Mutations in a minibinder against a phage coil-containing protein

The site on this coil-containing protein, from an unclassified Caudoviricetes virus, poses a mixed chemical problem. An exposed strand edge offers backbone hydrogen bonds, while the surfaces on either side mingle hydrophobic patches with lysines and arginines. A binder must pair with that edge and accommodate both kinds of side chain. All structures and outcomes here are unverified predictions from a structural model.

Target sequence: MKDLLLVVRPDGEEIRVNLNDTYPNCSFRLVSEAKQKKPRHLDEFIVEHLAFEPQGRVHGDMLIRAFKRAHHTSLSDRDISIALSTALRLRGADKSVVSIKGIKLQGYKGVRLL

Starting design, a 91-residue minibinder: GDEEAEKLFAQLAKQEKFEKAAKKSGKKRKIYIRLVVDQPGEDEENIFDFEITSSSSDFTKQVRKIFLKVVRALKKEFPGANINVDVELVN

The two are predicted to dock like this:
């Protein structure tokens, strides 16, 4: 019997995951699925306001505030944060707790705010 | 290819929330993983939240196997997409 997880999204698309070699006492479940609009000017913000370098550090809250100062948006802080996380990780930044001037907050290594 | 999926798992495995779940012993362990699928040229991205539960003593190995299969399946369903991973919750 093949272990095939069929995930049916609200728009009718299907994702198939073969679980034939899944260990016993393990389960996998799709909890939620959503589409989220990318913030306008995200690529422009990254190019103009961020520097990617190995020793760079930035707190996530600083990025959200900087994005909102640079671009008008109706998106929530959470939506901005998700989009930034995706874009920064694709460009090689690591999401981590970072210390800046002795303050430890969630943020990124490998990038800094200009 | 398969190298991209391995890199994504390595990024997942380094997160403190994942390490916390992996060290929990004697109980059913649960992790919520968010996969963000970004198709070039699209205005929107797809966000999938998955729950993985395991009572195995080798939690990391089981999560790895499931995670790699999920990433490979998503790459097939969304050709050319960029995929990113984050740990959402740990219980």
């Amino acid at each position: 019997m093949k272990d095939l997880l069929l995930v049916v999204r609200p728009d009718g698309e299907e994702i198939r995951v073969n679980l034939n070699d899944t260990y016993p006492n393990c389960s996998f479940r799709l909890v939620s699925e959503a589409k989220q609009k990318k913030p306008r000017h995200l690529d422009e913000f990254i190019v103009e306001h961020l520097a990617f370098e190995p020793q760079g550090r930035v707190h996530g809250d600083m990025l959200i505030r900087a994005f909102k100062r640079a671009h008008h948006t109706s998106l929530s802080d959470r939506d901005i944060s998700i989009a930034l996380s995706t874009a920064l990780r694709l460009r090689g930044a690591d999401k981590s707790v970072v210390s800046i001037k002795g303050i430890k907050l969630q943020g990124y290594k490998g990038v800094r705010l200009l | 290819g398969d190298e991209e999926a391995e890199k994504l798992f390595a990024q997942l495995a380094k997160q403190e929330k994942f390490e916390k779940a992996a060290k929990k012993s004697g109980k059913k362990r649960k992790i919520y993983i968010r996969l963000v699928v970004d198709q070039p040229g699209e205005d929107e991205e797809n966000i999938f939240d998955f729950e993985i539960t395991s009572s195995s003593s080798d939690f990391t190995k089981q999560v790895r196997k499931i995670f790699l299969k999920v990433v490979r399946a998503l790459k097939k369903e969304f050709p050319g997409a960029n995929i990113n991973v984050d740990v959402e919750l740990v219980n």

The binder's second strand runs along the target's edge, its third helix lies on one side, and its other strands face a target helix. Mutated residues always belong to the binder, and each design is built on and compared with the best design so far.

The first design has tyrosine in place of Glu45, a second-strand residue whose backbone pairs with target Gln36. Per the model, this probably enhances recognition greatly, and the mutation is kept. The pairing persists, and the ring packs against target Lys38 and Ala83, probably burying nonpolar surface that glutamate left uncovered.

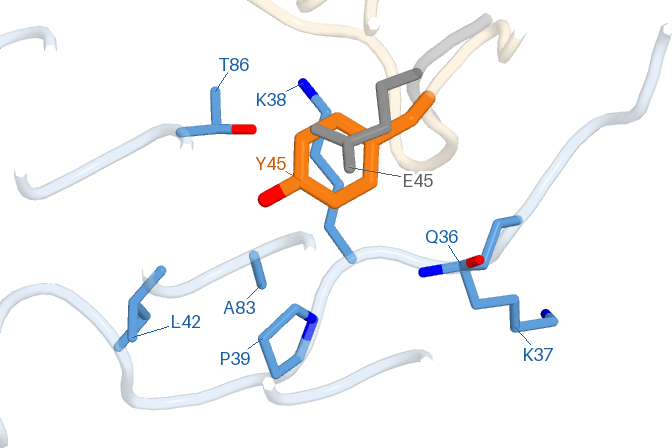
Tyrosine in place of Glu45 near target Gln36, Lys38 and Ala83, with the old side chain gray, the new one orange and target residues blue. Only one of the repeated predictions is pictured each time, with dashes for its possible hydrogen bonds; the description keeps to bonds found in a majority of the models.

Next comes threonine in place of Ser55, a loop residue paired with the backbone of target Asn25. The variant is predicted to bind about as well and is set aside. Threonine adds a hydrogen bond to that backbone, apparently of little value.

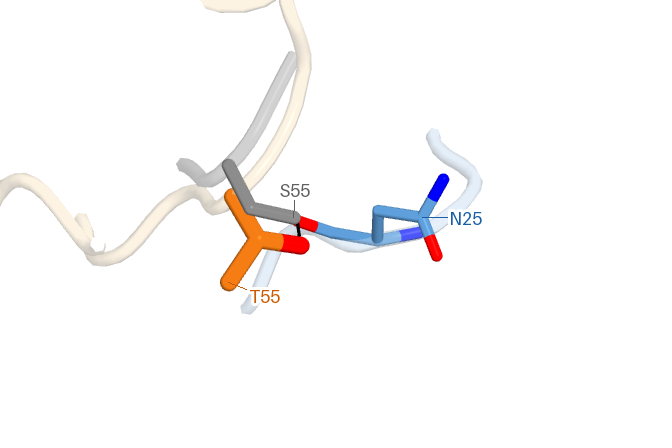
Threonine in place of Ser55, beside target Asn25.

Another design combines glutamate in place of Asp49, valine in place of Ser54, leucine in place of Val70 and methionine in place of Lys75. Asp49 pairs with target Val31 and Ser32, Ser54 touches target Cys26, Val70 meets target Phe28, and Lys75 has no lasting contact. Together they make for a better predicted binder, and all four are carried forward. Glu49 gains a salt bridge to target Arg78 and Leu70 still meets Phe28, while Val54 and Met75 touch little or nothing. The bridge may help, but no mutation can be credited alone.

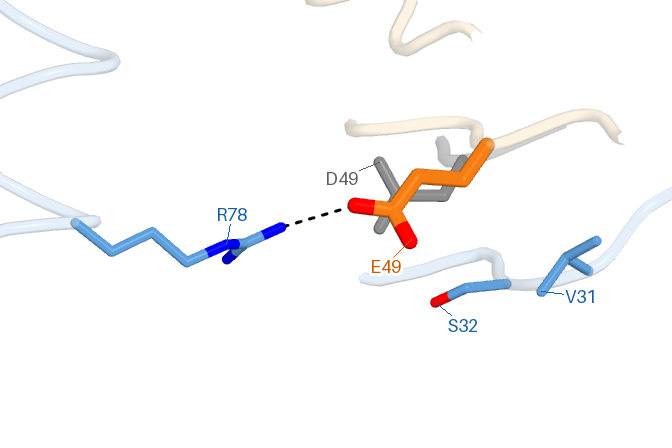
Glutamate in place of Asp49, with target Val31, Ser32 and Arg78.

Aspartate in place of Glu16 shortens a second-helix residue resting on target Val97. The model suggests that recognition is unchanged, and Glu16 stays. Hydrogen bonds to target Ser96 and the Val97 backbone replace the packing, seemingly an even trade.

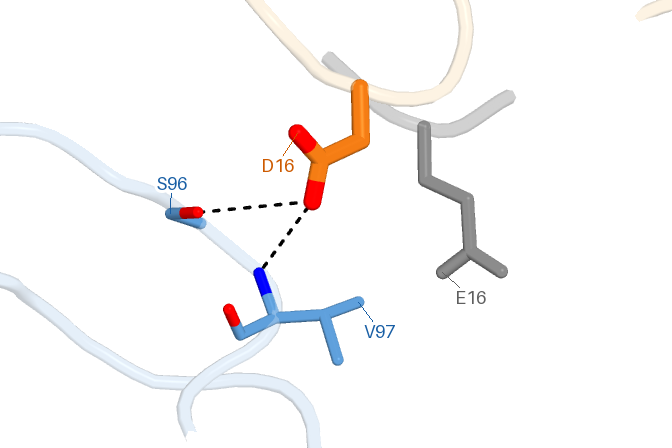
Aspartate in place of Glu16, with target Ser96 and Val97.

The next design has methionine in place of Phe78, threonine in place of Asn82, tyrosine in place of Asn84 and alanine in place of Glu88. On the target, Phe78 touches Val7, Asn82 touches Leu90, Asn84 hydrogen-bonds to Ser85, Thr86 and Arg89, and Glu88 pairs with Arg78. This variant is predicted to bind far worse. Tyr84 packs on target Thr86 and Leu90 without the hydrogen bonds, and the other three lose nearly all contact. The target helix may need polar partners, though the losses cannot be separated.

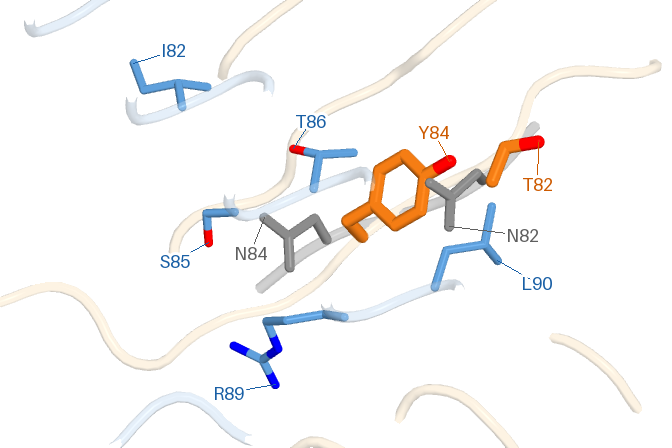
Tyrosine in place of Asn84 and threonine in place of Asn82, facing target Ser85, Thr86, Arg89 and Leu90.

Tyrosine in place of Asp38 is tried with aspartate in place of Glu49, alanine in place of Lys69 and aspartate in place of Asn84. The first three original residues form salt bridges to target Lys38, Arg78 and Asp21, respectively, and Asn84 bonds to the target helix. The set makes for a far worse binder in the model. The Lys38 and Asp21 bridges vanish, as do Asn84's hydrogen bond to Arg89 and two loop bonds to Lys38. Asp49 still reaches Arg78, so the cost probably lies in the other losses.

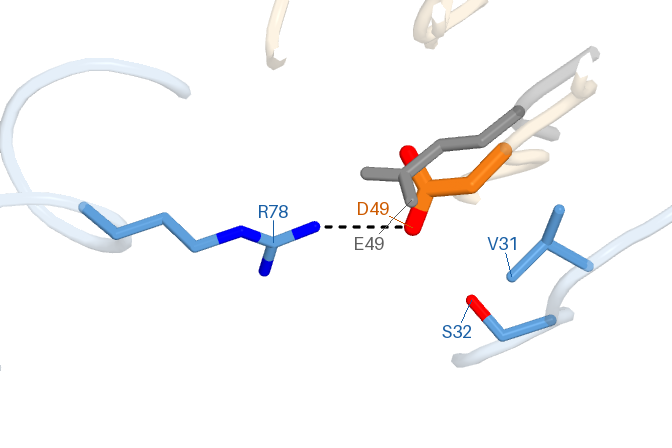
Aspartate in place of Glu49, with target Val31, Ser32 and Arg78.

Leucine in place of Val90 enlarges a third-strand residue with no stable target contact. Predicted recognition stays much the same, and valine is retained. Leucine reaches target Val31, a contact perhaps too marginal to matter.

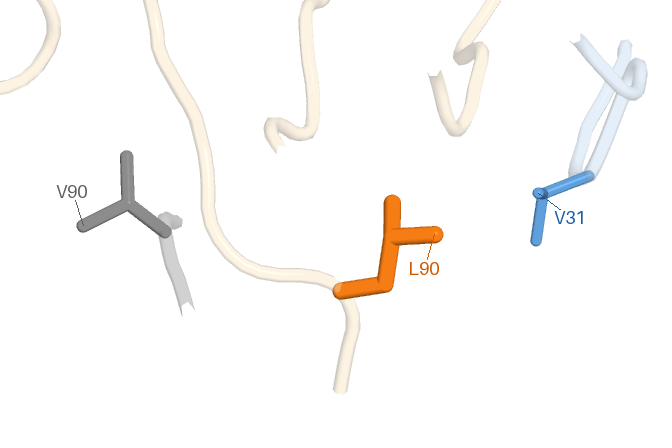
Leucine in place of Val90 near target Val31, with the old binder laid onto the new pose.

Glycine in place of Leu70 removes a third-helix side chain that packs against target Phe28. The variant is expected to bind worse and is dropped. Glycine touches nothing, so the likely cost is lost hydrophobic packing, perhaps with a less stable helix.

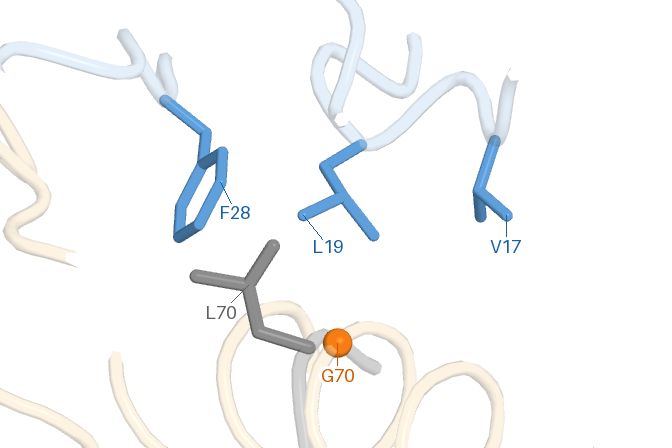
Glycine in place of Leu70, near target Val17, Leu19 and Phe28.

A further design has methionine in place of Tyr45, alanine in place of Glu49, lysine in place of Phe50 and glutamate in place of Asp86. On the target, Tyr45 covers Lys38 and Ala83, Glu49 pairs with Arg78, Phe50 sits against Leu4, Phe28 and Leu30, and Asp86 bridges Arg89 and Lys95. The result is a far worse predicted binder. The model cannot place it reliably, so its contacts are unknown. Losing two rings and putting a charge against a hydrophobic patch are plausible causes.

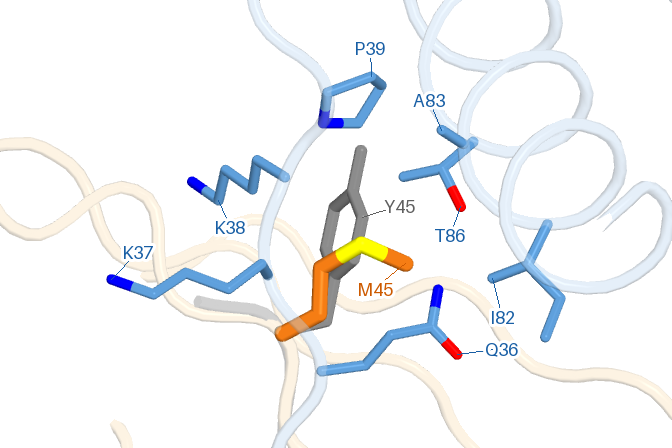
Methionine in place of Tyr45 near target Gln36, Lys38 and Ala83, with the variant laid onto the earlier design's pose.

Threonine in place of Ser55 returns, now in a background where serine makes both hydrogen bonds to the target Asn25 backbone. Per the model, recognition probably remains intact, and serine stays. Threonine makes the same bonds, so its methyl group seems to add nothing.

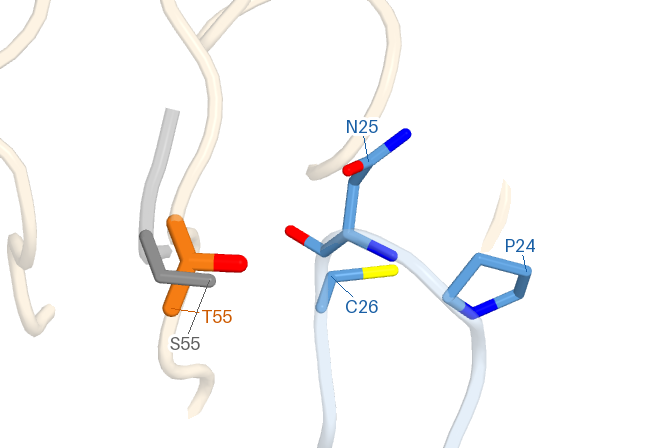
Threonine in place of Ser55, beside target Pro24, Asn25 and Cys26.

Histidine in place of Arg34 accompanies methionine in place of Gln39, methionine in place of Ile47 and glutamine in place of Glu77. Arg34 and Ile47 both pack on target Ile82, with Arg34 close to the like-charged target Arg78. Gln39 bonds through its backbone to target Lys38, and Glu77 touches target Val7 and Ile15. The variant is predicted to bind worse. His34 hydrogen-bonds to Arg78, but both Ile82 contacts and the Glu49 salt bridge disappear, which may outweigh the relief of repulsion.

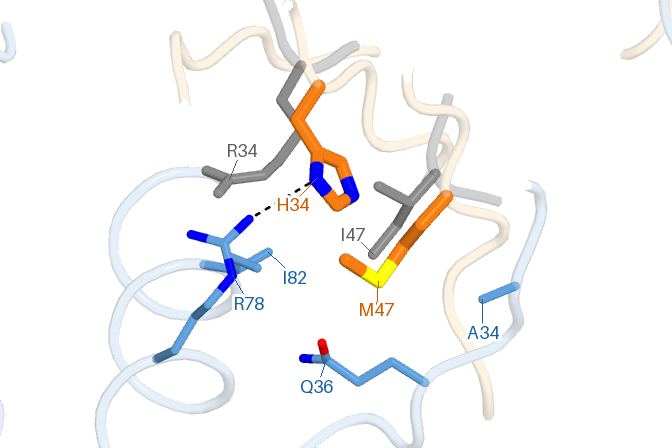
Methionine in place of Ile47 and histidine in place of Arg34, with target Gln36, Arg78 and Ile82.

The following design has alanine in place of Arg34, glutamine in place of Glu49, aspartate in place of Glu51 and arginine in place of Glu88. Arg34 rests on target Ile82, Glu49 and Glu88 pair with target Arg78, and Glu51 pairs with target Arg29. These mutations make for a worse computed binder. Asp51 keeps its bridge, but Arg78 loses both acidic partners and faces Arg88, while Ala34 and Ile47 no longer reach Ile82. Either loss could be responsible.

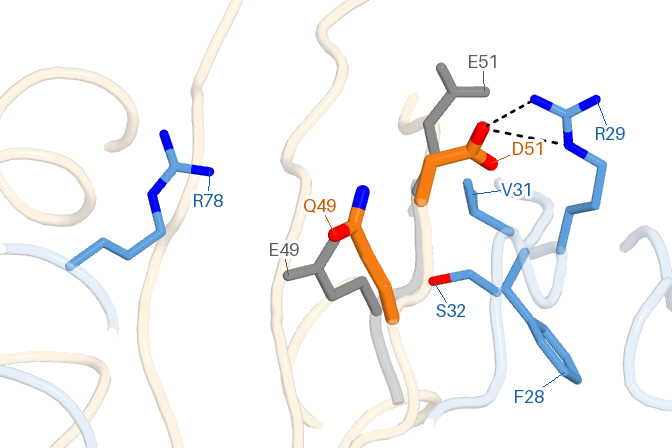
Glutamine in place of Glu49 and aspartate in place of Glu51, with target Arg29, Val31 and Arg78.

Serine in place of Lys27 alters a loop residue without a lasting target contact. The model indicates little change in recognition, and lysine stays. Serine also lies clear of the target, which probably explains the tolerance.

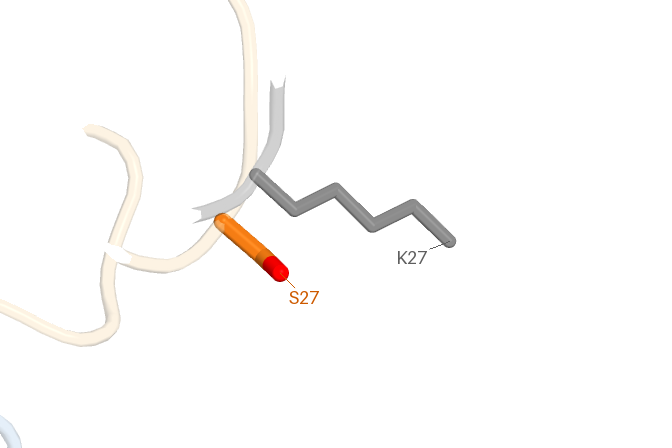
Serine in place of Lys27, with no target residue near enough to draw.

Aspartate in place of Glu42 shortens a loop residue whose backbone bonds to target Lys38. This variant is predicted to bind about as well and is not adopted. The bond survives, presumably because it does not involve the side chain.

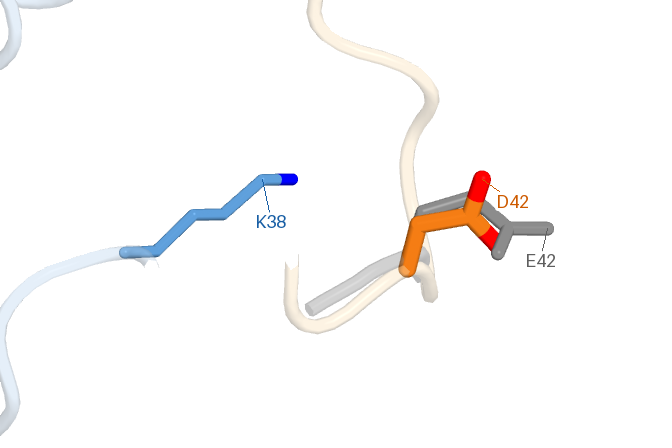
Aspartate in place of Glu42, beside target Lys38.

Glutamine in place of Glu42 removes the charge at that same backbone contact. It makes for an essentially unchanged binder in the model, and Glu42 remains. The bond to target Lys38 again persists, suggesting that charge matters as little as length here.

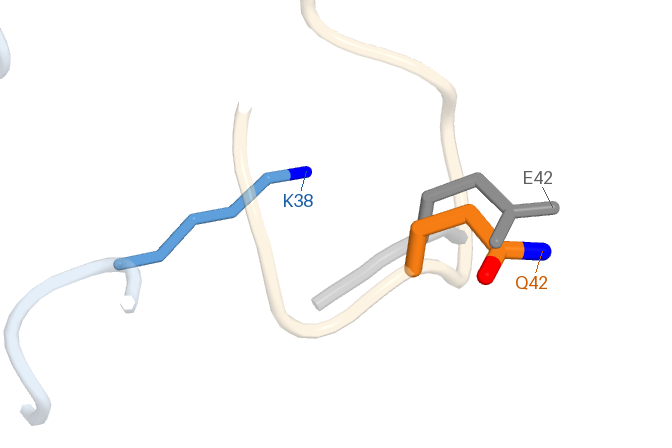
Glutamine in place of Glu42, beside target Lys38.

Glutamate in place of Ala10 adds charge at a first-helix position away from the target. Per the model, recognition is probably unaffected, and alanine is kept. Glu10 finds no partner. Elsewhere, the bridge from binder Lys69 to target Asp21 lapses without evident cost, so it may be dispensable.

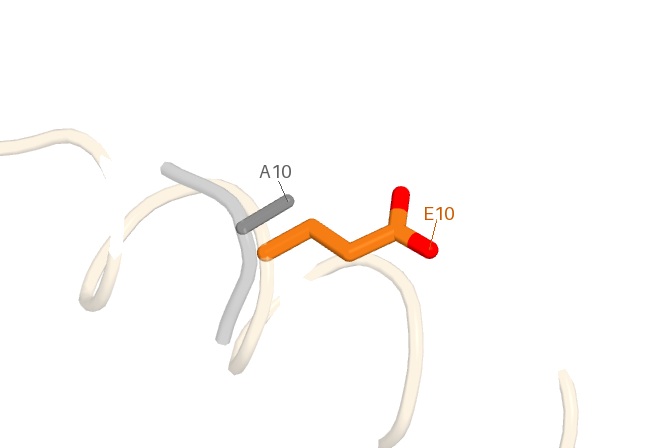
Glutamate in place of Ala10, with no target residue near enough to draw.

Tryptophan in place of Glu16 and of Ile47 is combined with alanine in place of Glu49 and tyrosine in place of Lys76. On the target, Glu16 touches Val97, Ile47 packs on Gln36 and Ile82, and Glu49 pairs with Arg78, while Lys76 has no steady partner. The variant is predicted to bind far worse. Trp16 stays on Val97, and Tyr76 touches nothing. Trp47 spreads along the target strand but leaves Ile82, and Ala49 gives up the salt bridge, losses that the added bulk apparently cannot repay.

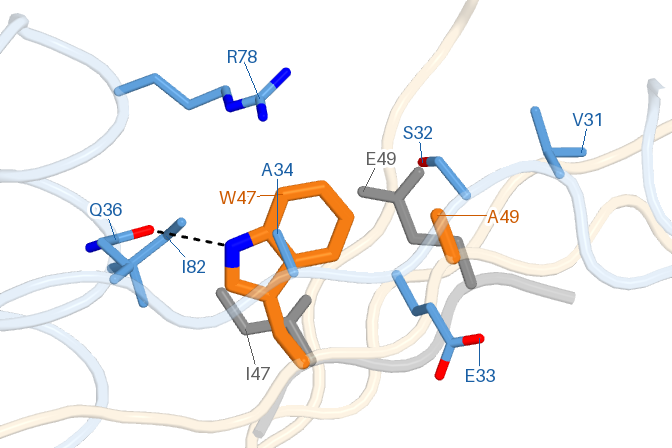
Tryptophan in place of Ile47 and alanine in place of Glu49, with target Ser32, Gln36, Arg78 and Ile82.

The best design overall is the third, carrying Tyr45, Glu49, Val54, Leu70 and Met75. It is predicted to bind far better than the starting design, with a confidently modelled interface.

Final sequence: GDEEAEKLFAQLAKQEKFEKAAKKSGKKRKIYIRLVVDQPGEDEYNIFEFEITVSSSDFTKQVRKIFLKLVRALMKEFPGANINVDVELVN

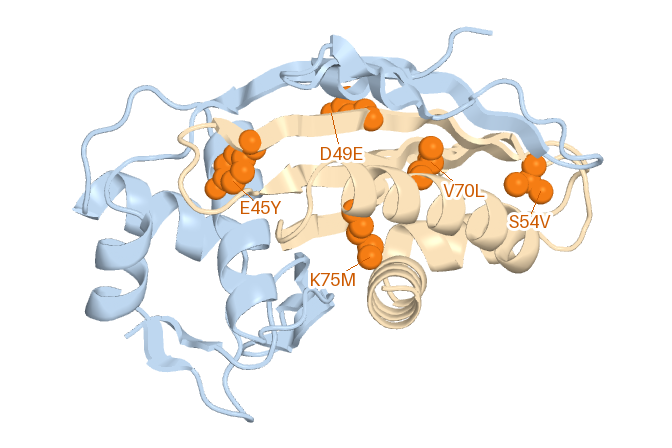
The final complex, with the target pale blue, the binder pale orange and side chains that differ from the start as orange spheres.

The predictions favor a binder strand paired along target residues 25 to 38, with hydrophobic side chains on either side. The clearest single-mutation evidence supports tyrosine at binder position 45, against target Lys38 and Ala83, and an aliphatic residue at 70, against target Phe28. Combined mutations suggest keeping Phe50 on the same hydrophobic patch as Leu70, and Ile47 and Arg34 on target Ile82. They also favor acidic residues at binder positions 38, 49, 51, 86 and 88, facing the target's lysines and arginines, and Asn84 for hydrogen bonds to its helix. Binder positions 10, 16, 27, 42, 55 and 90 tolerate the single changes tried. The predictions argue against glycine at 70 and, less directly, against lysine at 50, bulky rings that displace existing contacts at 38, 47 or 84, and depriving target Arg78 of its acidic partners.